Reading a nanobody interface with dephospho-CoA kinase

The target is dephospho-CoA kinase from Eubacteriales: MEGLFAKPIIDIDVVIRNYDNFQEVKSKLEIIGYHHEGDLGIKDREAFAYNENEKTEFMTHHLYVCPQSSQELKRHIAFRDYLRVHKEDRDKYSEIKLQAARNNPTDIDSYIEAKSPLINEIYGRIGL

The starting nanobody, numbered sequentially along its chain: ELQLVESGGGLVQAGGSLTVSCAASGDISKYYSVGWSRQAPGKERELVAEIRYNGRINYADTVKGRFTISRDNAKNTLYLQMNSLKPEDTAMYYCAAIGLGTFGSTTHWGQGTQVTVSG

Here is the predicted structure of the unmutated complex.
């Protein structure tokens, strides 16, 4: 049984013009310690993880590389913008995040699953 | 859009074996999770087995030791070998691929293949 503490996950987007630029960006990210995880099933969004050592096996942040035309980038921006102006849903999302982290401190998959119903509901309200 | 087509379902006697397959229209090795869920009449859909993007395999407790999930990446095909089948395994079996978005997930489902265990 690993770790009893929730750790925040920090998400960073890097926007590139198109995939012609991707190999250069990937190479630079790998040099500074990122590991390319692929698109994980999401078109036009490449995931990178940063793992410093064994005691930080749970990632301190994810970095995503997206072309400008990425629908996932559009969804990410729309979700962020929606929460900035909708206090009730922002408060619900914050509470669900805290509960998911508290209840699943070492199980990222359960943490993701606990948040997904509200996230999908919000995307429905946005029309995405 | 990724399409998933299950096949191989049918009627089998209790204690028997059956393999179901899921043919994908594209590369499923990139997905966060690929796996099998099942739904019996009047019950909720439940996860049976999955392969995560990092190679980790998870099974439902009710099928551990009897079912084996595998994947052929060259054929974009997912398999579930089901041994020592019980009447309780009777269900519609669905193939699924989960894409992990920045916020939330997207699940691609097949239409399912019926497995019926008699006796």
């Amino acid at each position: 049984m690993e770790g009893l503490f929730a750790k925040p996950i920090i998400d960073i987007d890097v926007v590139i013009r198109n995939y012609d630029n991707f190999q250069e960006v990937k190479s630079k990210l790998e040099i500074i310690g990122y590991h390319h995880e692929g698109d994980l099933g999401i078109k036009d969004r490449e995931a990178f993880a940063y793992n410093e050592n064994e005691k930080t096996e749970f990632m301190t942040h994810h970095l995503y590389v997206c072309p400008q035309s990425s629908q996932e980038l559009k969804r990410h921006i729309a979700f962020r913008d929606y929460l900035r102006v909708h206090k009730e849903d922002r408060d619900k999302y914050s509470e669900i995040k805290l509960q998911a982290a508290r209840n699943n401190p070492t199980d990222i998959d359960s943490y993701i699953e606990a948040k997904s119903p509200l996230i999908n509901e919000i995307y429905g309200r946005i029309g995405l | 859009e990724l399409q998933l087509v299950e096949s191989g379902g049918g009627l089998v006697q209790a204690g028997g074996s059956l393999t179901v397959s899921c043919a994908a229209s594209g590369d499923i090795s990139k997905y966060y999770s690929v796996g099998w869920s099942r739904q019996a009449p009047g019950k909720e859909r439940e996860l049976v087995a999955e392969i995560r993007y990092n190679g980790r395999i998870n099974y439902a407790d009710t099928v551990k030791g009897r079912f084996t999930i595998s994947r052929d990446n060259a054929k974009n095909t997912l398999y579930l070998q089901m041994n020592s089948l019980k009447p309780e395994d009777t269900a519609m079996y669905y193939c699924a691929a989960i894409g992990l978005g920045t916020f939330g997930s997207t699940t691609h489902w097949g239409q399912g293949t019926q497995v019926t265990v008699s006796g």

All structures and outcomes here come from computer predictions, not measurements.

Problem 1. Do Y32N, R52H and T102R together bring about stronger predicted binding than that of the starting design?

Solution. No, predicted binding weakens, so the start remains the current lead. In it, binder Tyr32 in CDR1 hydrogen-bonds to target Asp109, and binder Arg52 in CDR2 forms salt bridges with target Asp109 and Glu113. Binder Thr102 in CDR3 hydrogen-bonds to target Arg45. The variant cannot be placed reliably on the target. Histidine may give up the salt bridges, and the new arginine may repel Arg45, but these effects cannot be separated.

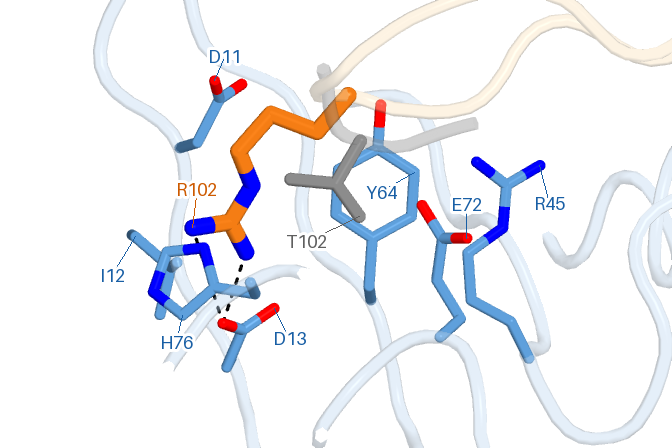
T102R near target Arg45, Tyr64, Glu72 and His76, with the old side chain gray, the new one orange and target residues blue. Only one of the repeated predictions is pictured each time, with dashes for its possible hydrogen bonds; the text counts only contacts that most of the models share.

Problem 2. Could Y31M, L100P and F103Y weaken the modelled interaction?

Solution. Yes, they are predicted to weaken it, and are dropped. In the current lead, binder Tyr31 rests against target Gly41, binder Leu100 pairs its backbone with that of target Leu40, and binder Phe103 lies among target His76, Phe79, Tyr93 and Ile119. No dependable arrangement emerges for the variant. Proline restricts the backbone and lacks an amide hydrogen, making it one plausible cause.

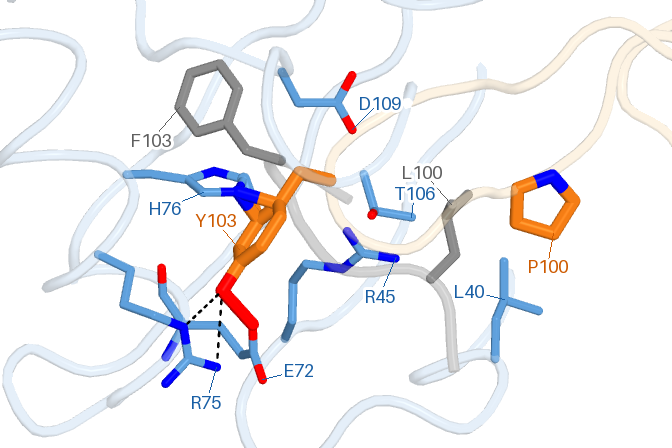
F103Y and L100P, with target Leu40, Arg45, Glu72 and His76.

Problem 3. Do K30R, Y32F and F103V hurt the nanobody's predicted binding?

Solution. No, they are predicted to help, and this variant becomes the current lead. Binder Arg30 keeps lysine's backbone hydrogen bonds to target Leu40 and Gly41 and adds a salt bridge to target Asp39. Binder Phe32 loses the hydrogen bond to target Asp109. The smaller Val103 no longer reaches target Tyr93 but still meets His76, Phe79 and Ile119 on the target's helices. The salt bridge may contribute, though no substitution is tested alone.

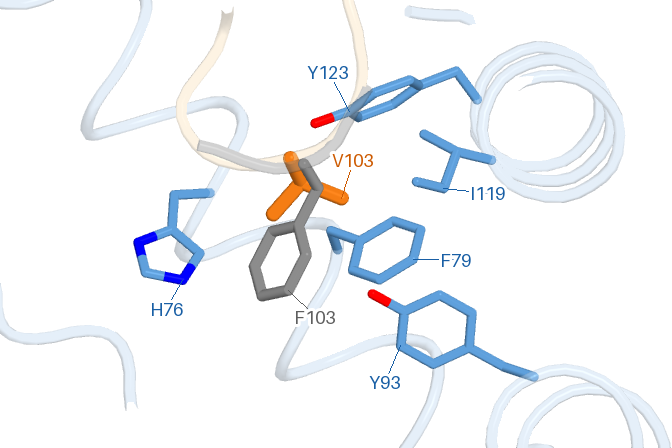
F103V, with target His76, Phe79, Tyr93, Ile119 and Tyr123.

Problem 4. Is the variant with Y53R, L100S and T102P predicted to bind more strongly?

Solution. No, it is predicted to bind far more weakly and is set aside. Binder Tyr53 and Leu100 both lean on target Leu40, with Leu100 also reaching target Ile112. The variant's position is uncertain, but arginine and serine probably suit these hydrophobic surfaces poorly, and proline has no hydroxyl to offer target Arg45.

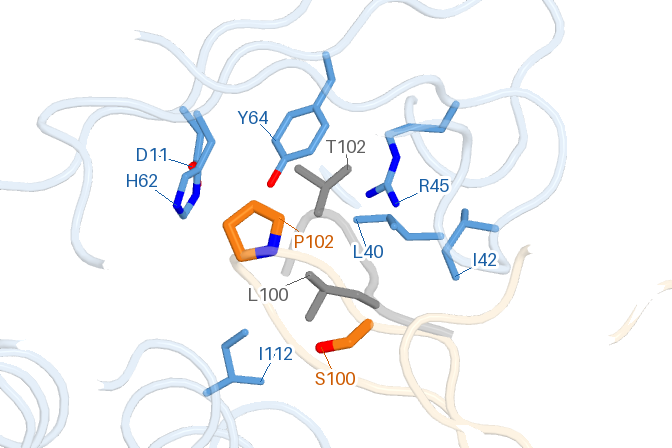
T102P and L100S overlaid on the current lead's pose, with target Leu40, Arg45, Tyr64 and Ile112.

Problem 5. Classify the effect of R30K, G99Q and T102S on predicted binding as increased, decreased or unchanged.

Solution. Greatly decreased in the prediction, so the current lead stays. Binder Gly99 only grazes the target loop of Leu40, Gly41 and Ile42, where glutamine might lack room. Lysine may also forfeit the salt bridge to target Asp39, and serine lacks threonine's methyl group. Without a trustworthy model of the complex, these remain guesses.

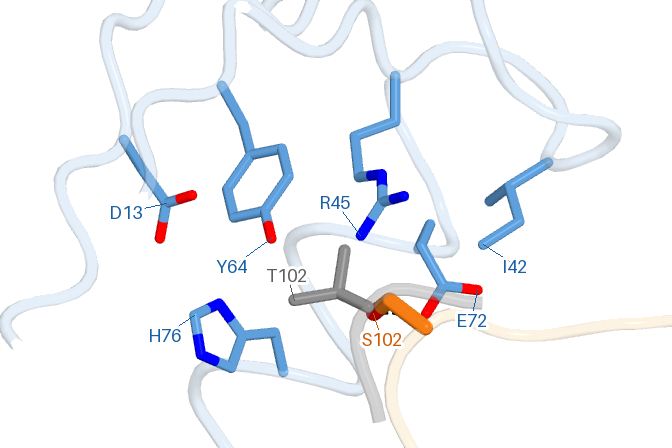
T102S, with target Arg45, Tyr64, Glu72 and His76.

Problem 6. Do R30S and V103Y bring about stronger predicted binding than that of the current lead?

Solution. No, predicted binding weakens, and neither is kept. Binder Ser30 trades the salt bridge with target Asp39 for a hydrogen bond and loses the backbone bond to target Gly41. Binder Tyr103 gains a hydrogen bond to target His76 and packing against target Tyr93 and Tyr123, but loses its backbone bond to Tyr123. Next door, binder Thr102 stops packing against target Glu72. A ring that touches more of the target does not guarantee a better design.

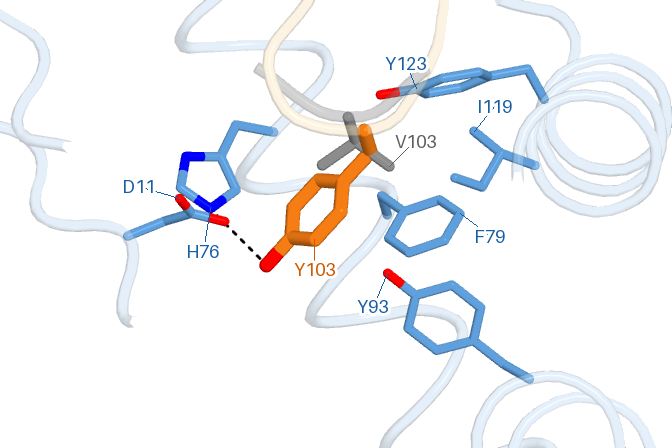
V103Y, with target His76, Phe79, Tyr93, Ile119 and Tyr123.

Problem 7. Could G99Y and S105K weaken the modelled interaction?

Solution. Yes, a weaker interaction is predicted, and the current lead stands. Both CDR3 positions make only glancing contact, Gly99 with the target's Leu40 loop and Ser105 with target Ser116 and Asn120. The variant has no reliable placement, and the contacts do not explain the loss. As in round 5, replacing glycine might disturb the shape of CDR3.

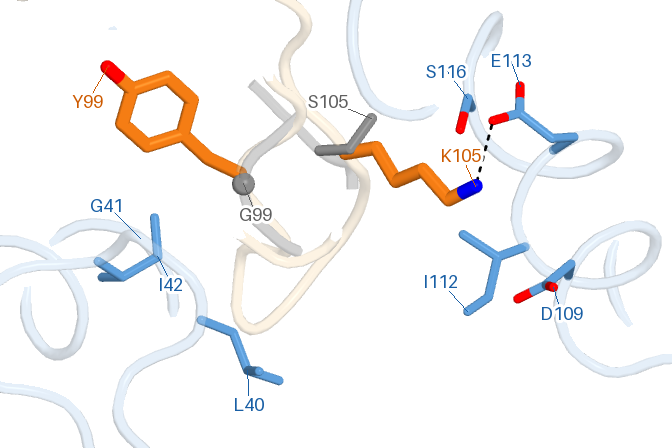
G99Y and S105K, with target Leu40, Gly41, Ile42 and Ser116.

Problem 8. Do L100M and G101D hurt predicted binding?

Solution. Yes, they are predicted to hurt it badly, and both are discarded. Binder Leu100 spans target Leu40 and Ile112, while binder Gly101 brushes target Ile42, Arg45, Tyr64 and Glu72. The new contacts cannot be read with confidence. Aspartate could crowd this spot or repel Glu72, and flexible methionine may fit less snugly than leucine.

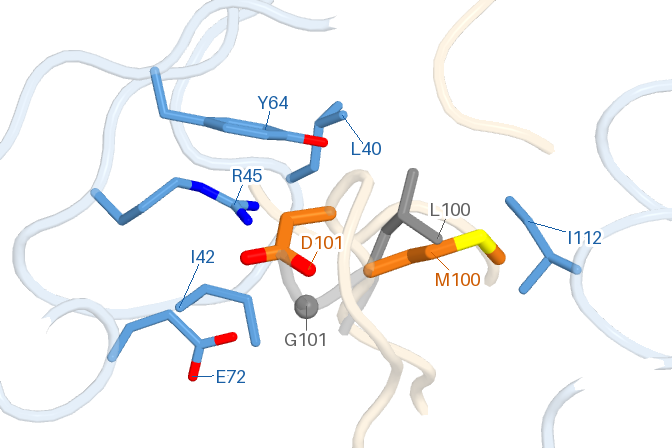
L100M and G101D overlaid on the current lead's pose, with target Leu40, Arg45, Glu72 and Ile112.

Problem 9. Is the T102V variant predicted to bind more strongly?

Solution. No, its predicted binding is far weaker, so threonine stays. Binder Thr102 hydrogen-bonds to target Arg45, nestles against target Tyr64, Glu72 and His76, and bonds to Glu72 through its backbone. Valine has nearly the same shape, with a methyl in place of the hydroxyl, yet yields no convincing complex. This lone substitution suggests that the hydroxyl matters in these polar surroundings.

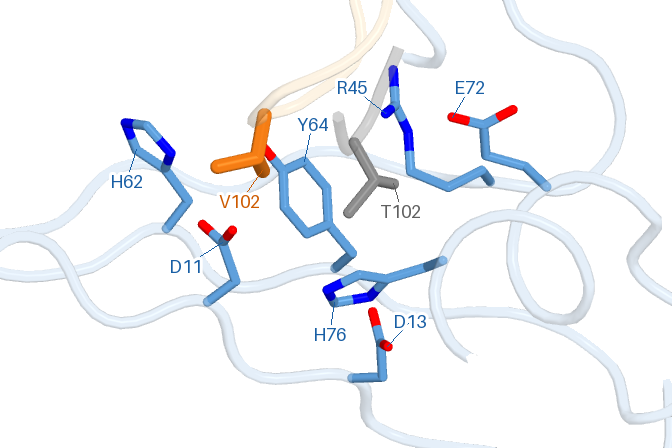
T102V overlaid on the current lead's pose, with target Arg45, Tyr64, Glu72 and His76.

Problem 10. Classify the effect of Y53F on predicted binding as increased, decreased or unchanged.

Solution. Increased, according to the prediction, and Y53F joins the current lead. Binder Phe53 in CDR2 keeps tyrosine's contact with target Leu40 and also lies against target Glu37. The tyrosine hydroxyl makes no hydrogen bond to the target, so removing it may let the ring settle closer without burying an unpaired polar group.

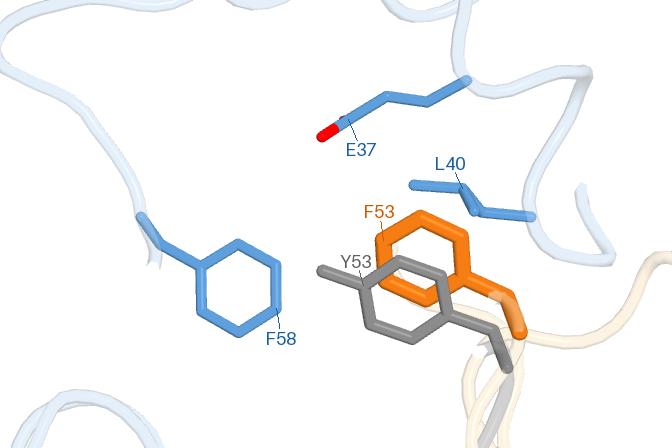
Y53F, with target Glu37, Leu40 and Phe58.

Problem 11. Do T102S and V103F bring about stronger predicted binding than that of the current lead?

Solution. No, predicted binding weakens sharply, and the pair is dropped. Binder Ser102 retains contact with target Tyr64 and the backbone bond to target Glu72, but loses the hydrogen bond to target Arg45 and the packing against Glu72 and His76. Binder Phe103 meets the same three side chains as valine but lacks the backbone bond to target Tyr123. Threonine's methyl may help aim its hydroxyl, or the larger ring may displace the loop.

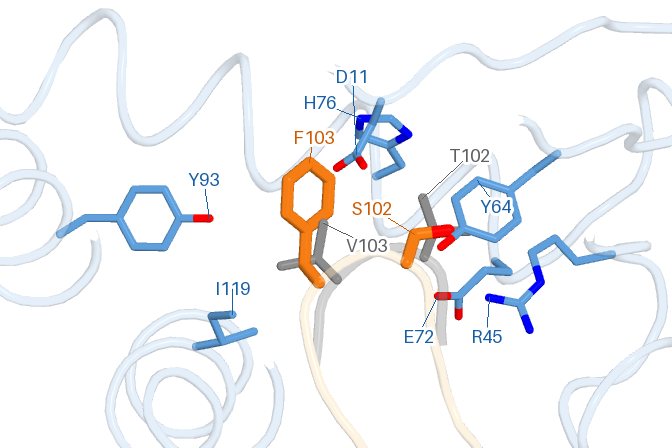
V103F and T102S, with target Arg45, Tyr64, Glu72, His76 and Ile119.

Problem 12. Could F32Y and R52K weaken the modelled interaction?

Solution. Unlikely; they are predicted to strengthen it, and both enter the current lead. Binder Tyr32 regains its hydrogen bond to target Asp109 while keeping its backbone bond to target Leu40. Binder Lys52 preserves the salt bridge to Asp109 without arginine's packing. Unlike the hydroxyl removed in round 10, this one has a partner, which may explain the gain, although lysine could contribute too.

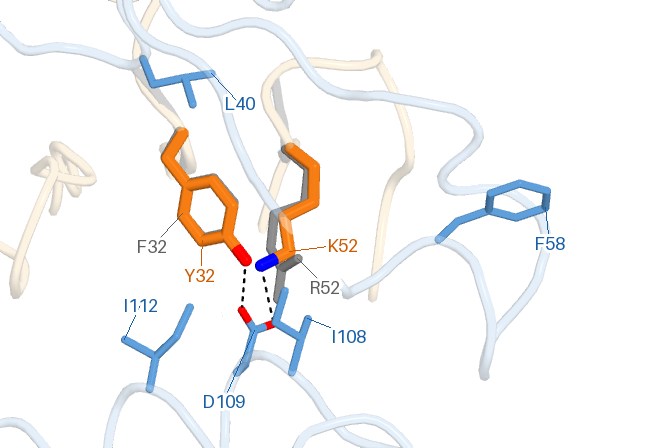
F32Y and R52K, with target Leu40, Ile108, Asp109 and Ile112.

Problem 13. Do R30Y, L100I and G104N hurt predicted binding?

Solution. Yes, the predicted harm is large, and none is retained. The variant finds no clear seat on the target. Tyrosine cannot reproduce binder Arg30's salt bridge to target Asp39, and isoleucine, branching nearer the backbone, may fit differently between target Leu40 and Ile112. Binder Gly104 merely skims target Ile119, though its flexibility could matter.

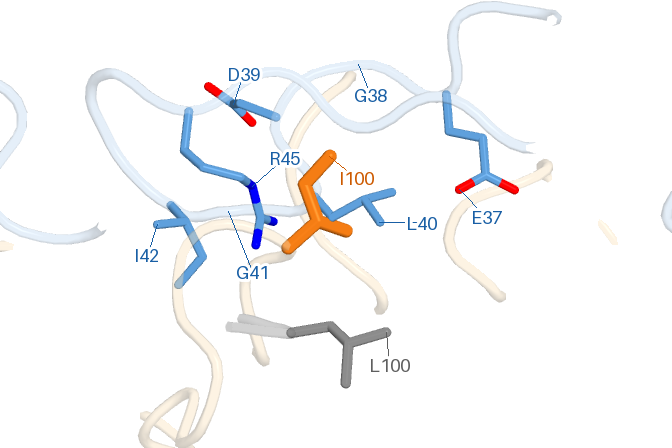
L100I overlaid on the current lead's pose, with target Asp39, Leu40, Ile42 and Arg45.

Problem 14. Is the T102I variant predicted to bind more strongly?

Solution. No, it is expected to bind much more weakly, and the current lead is unchanged. Isoleucine removes the hydroxyl that bonds to target Arg45 and adds bulk where threonine meets target Tyr64, Glu72 and His76. Its own contacts are uncertain. Since the smaller valine also fares badly, lost polarity is a likelier shared cause than size.

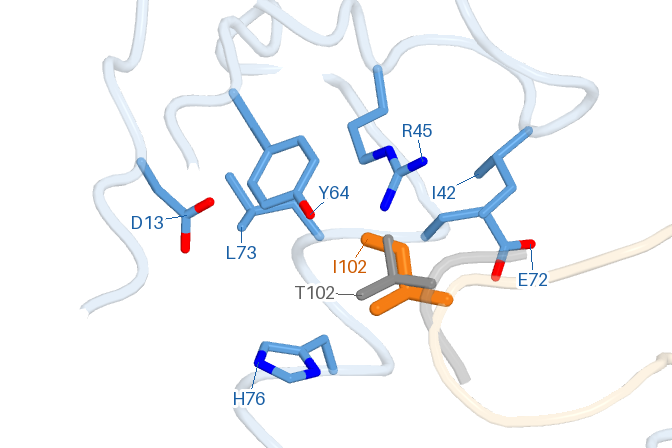
T102I, with target Arg45, Tyr64, Glu72 and His76.

Problem 15. Classify the effect of F53H, T102S and V103F on predicted binding as increased, decreased or unchanged.

Solution. Decreased by a wide predicted margin, so none carries forward. Binder His53 still touches target Leu40 but not Glu37. Binder Ser102 again lacks the bond to target Arg45 and now packs only against target His76. Binder Phe103 adds packing with target Tyr93 and Tyr123 but loses the backbone bond to the latter, while binder Arg30 gains packing against target Gly41. The same two hydrogen bonds vanish in round 11, suggesting that extra packing does not replace them.

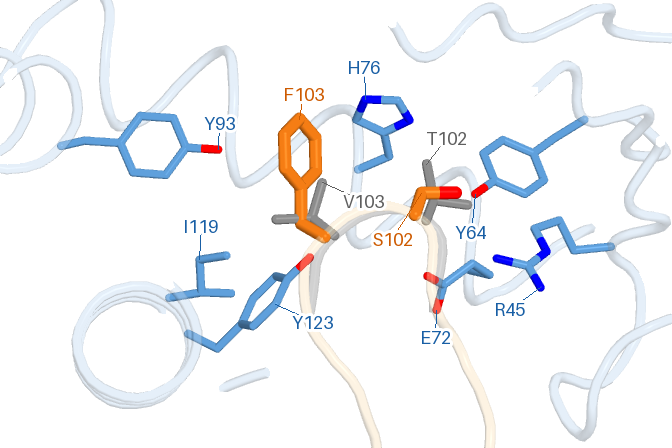
V103F and T102S, with target Arg45, His76, Tyr93 and Tyr123.

Problem 16. Do R30D, I98L and L100F bring about stronger predicted binding than that of the current lead?

Solution. No, predicted binding falls steeply, and the current lead holds. The modelled complex is too uncertain to interpret. Aspartate at binder position 30 would probably repel target Asp39, arginine's partner, and phenylalanine may be too bulky between target Leu40 and Ile112. Binder Ile98 has only marginal contact with Leu40, leaving its role unclear.

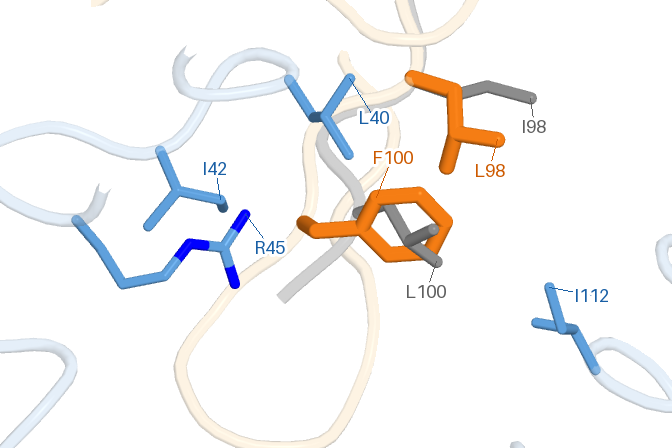
L100F and I98L overlaid on the current lead's pose, with target Leu40, Ile42, Arg45 and Ile112.

The best design overall is the variant from round 12: ELQLVESGGGLVQAGGSLTVSCAASGDISRYYSVGWSRQAPGKERELVAEIKFNGRINYADTVKGRFTISRDNAKNTLYLQMNSLKPEDTAMYYCAAIGLGTVGSTTHWGQGTQVTVSG

It differs from the start by K30R, R52K, Y53F and F103V. It is predicted to bind far better than the start, with moderate confidence in the modelled interface.

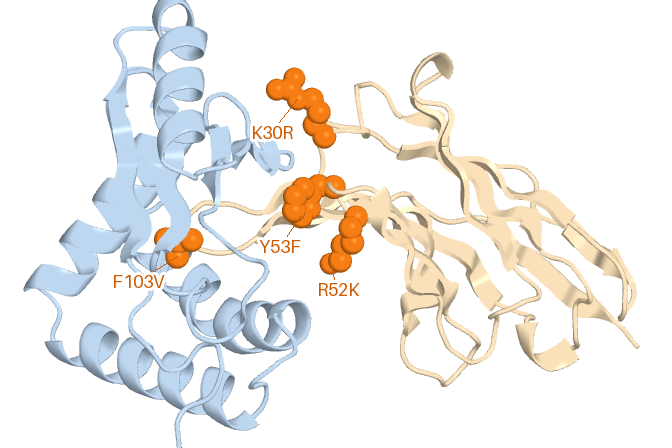
The whole final complex, with the target pale blue, the binder pale orange and side chains that differ from the start as orange spheres.

The predictions favor a binder that holds the target's Leu40 loop through backbone hydrogen bonds from positions 30, 32 and 100, with binder Phe53 and Leu100 covering Leu40 itself. They favor complementary partners for the target's acids: arginine at 30 for Asp39, and tyrosine at 32 with lysine at 52 for Asp109. Binder Glu50 also lies near Asp109, a possible repulsion that remains untested. In CDR3, they favor threonine at 102 to bond with target Arg45, and a compact hydrophobic valine at 103 against target His76, Phe79 and Ile119, its backbone bonded to target Tyr123.

The clearest preferences, from single substitutions, are for phenylalanine over tyrosine at 53 and against valine or isoleucine at 102. More tentatively, because the substitutions come in groups, the predictions argue against losing the positive charge at 30, replacing Leu100, trimming 102 to serine, placing an aromatic ring at 103, or adding side chains to the binder's glycines at 99, 101 and 104.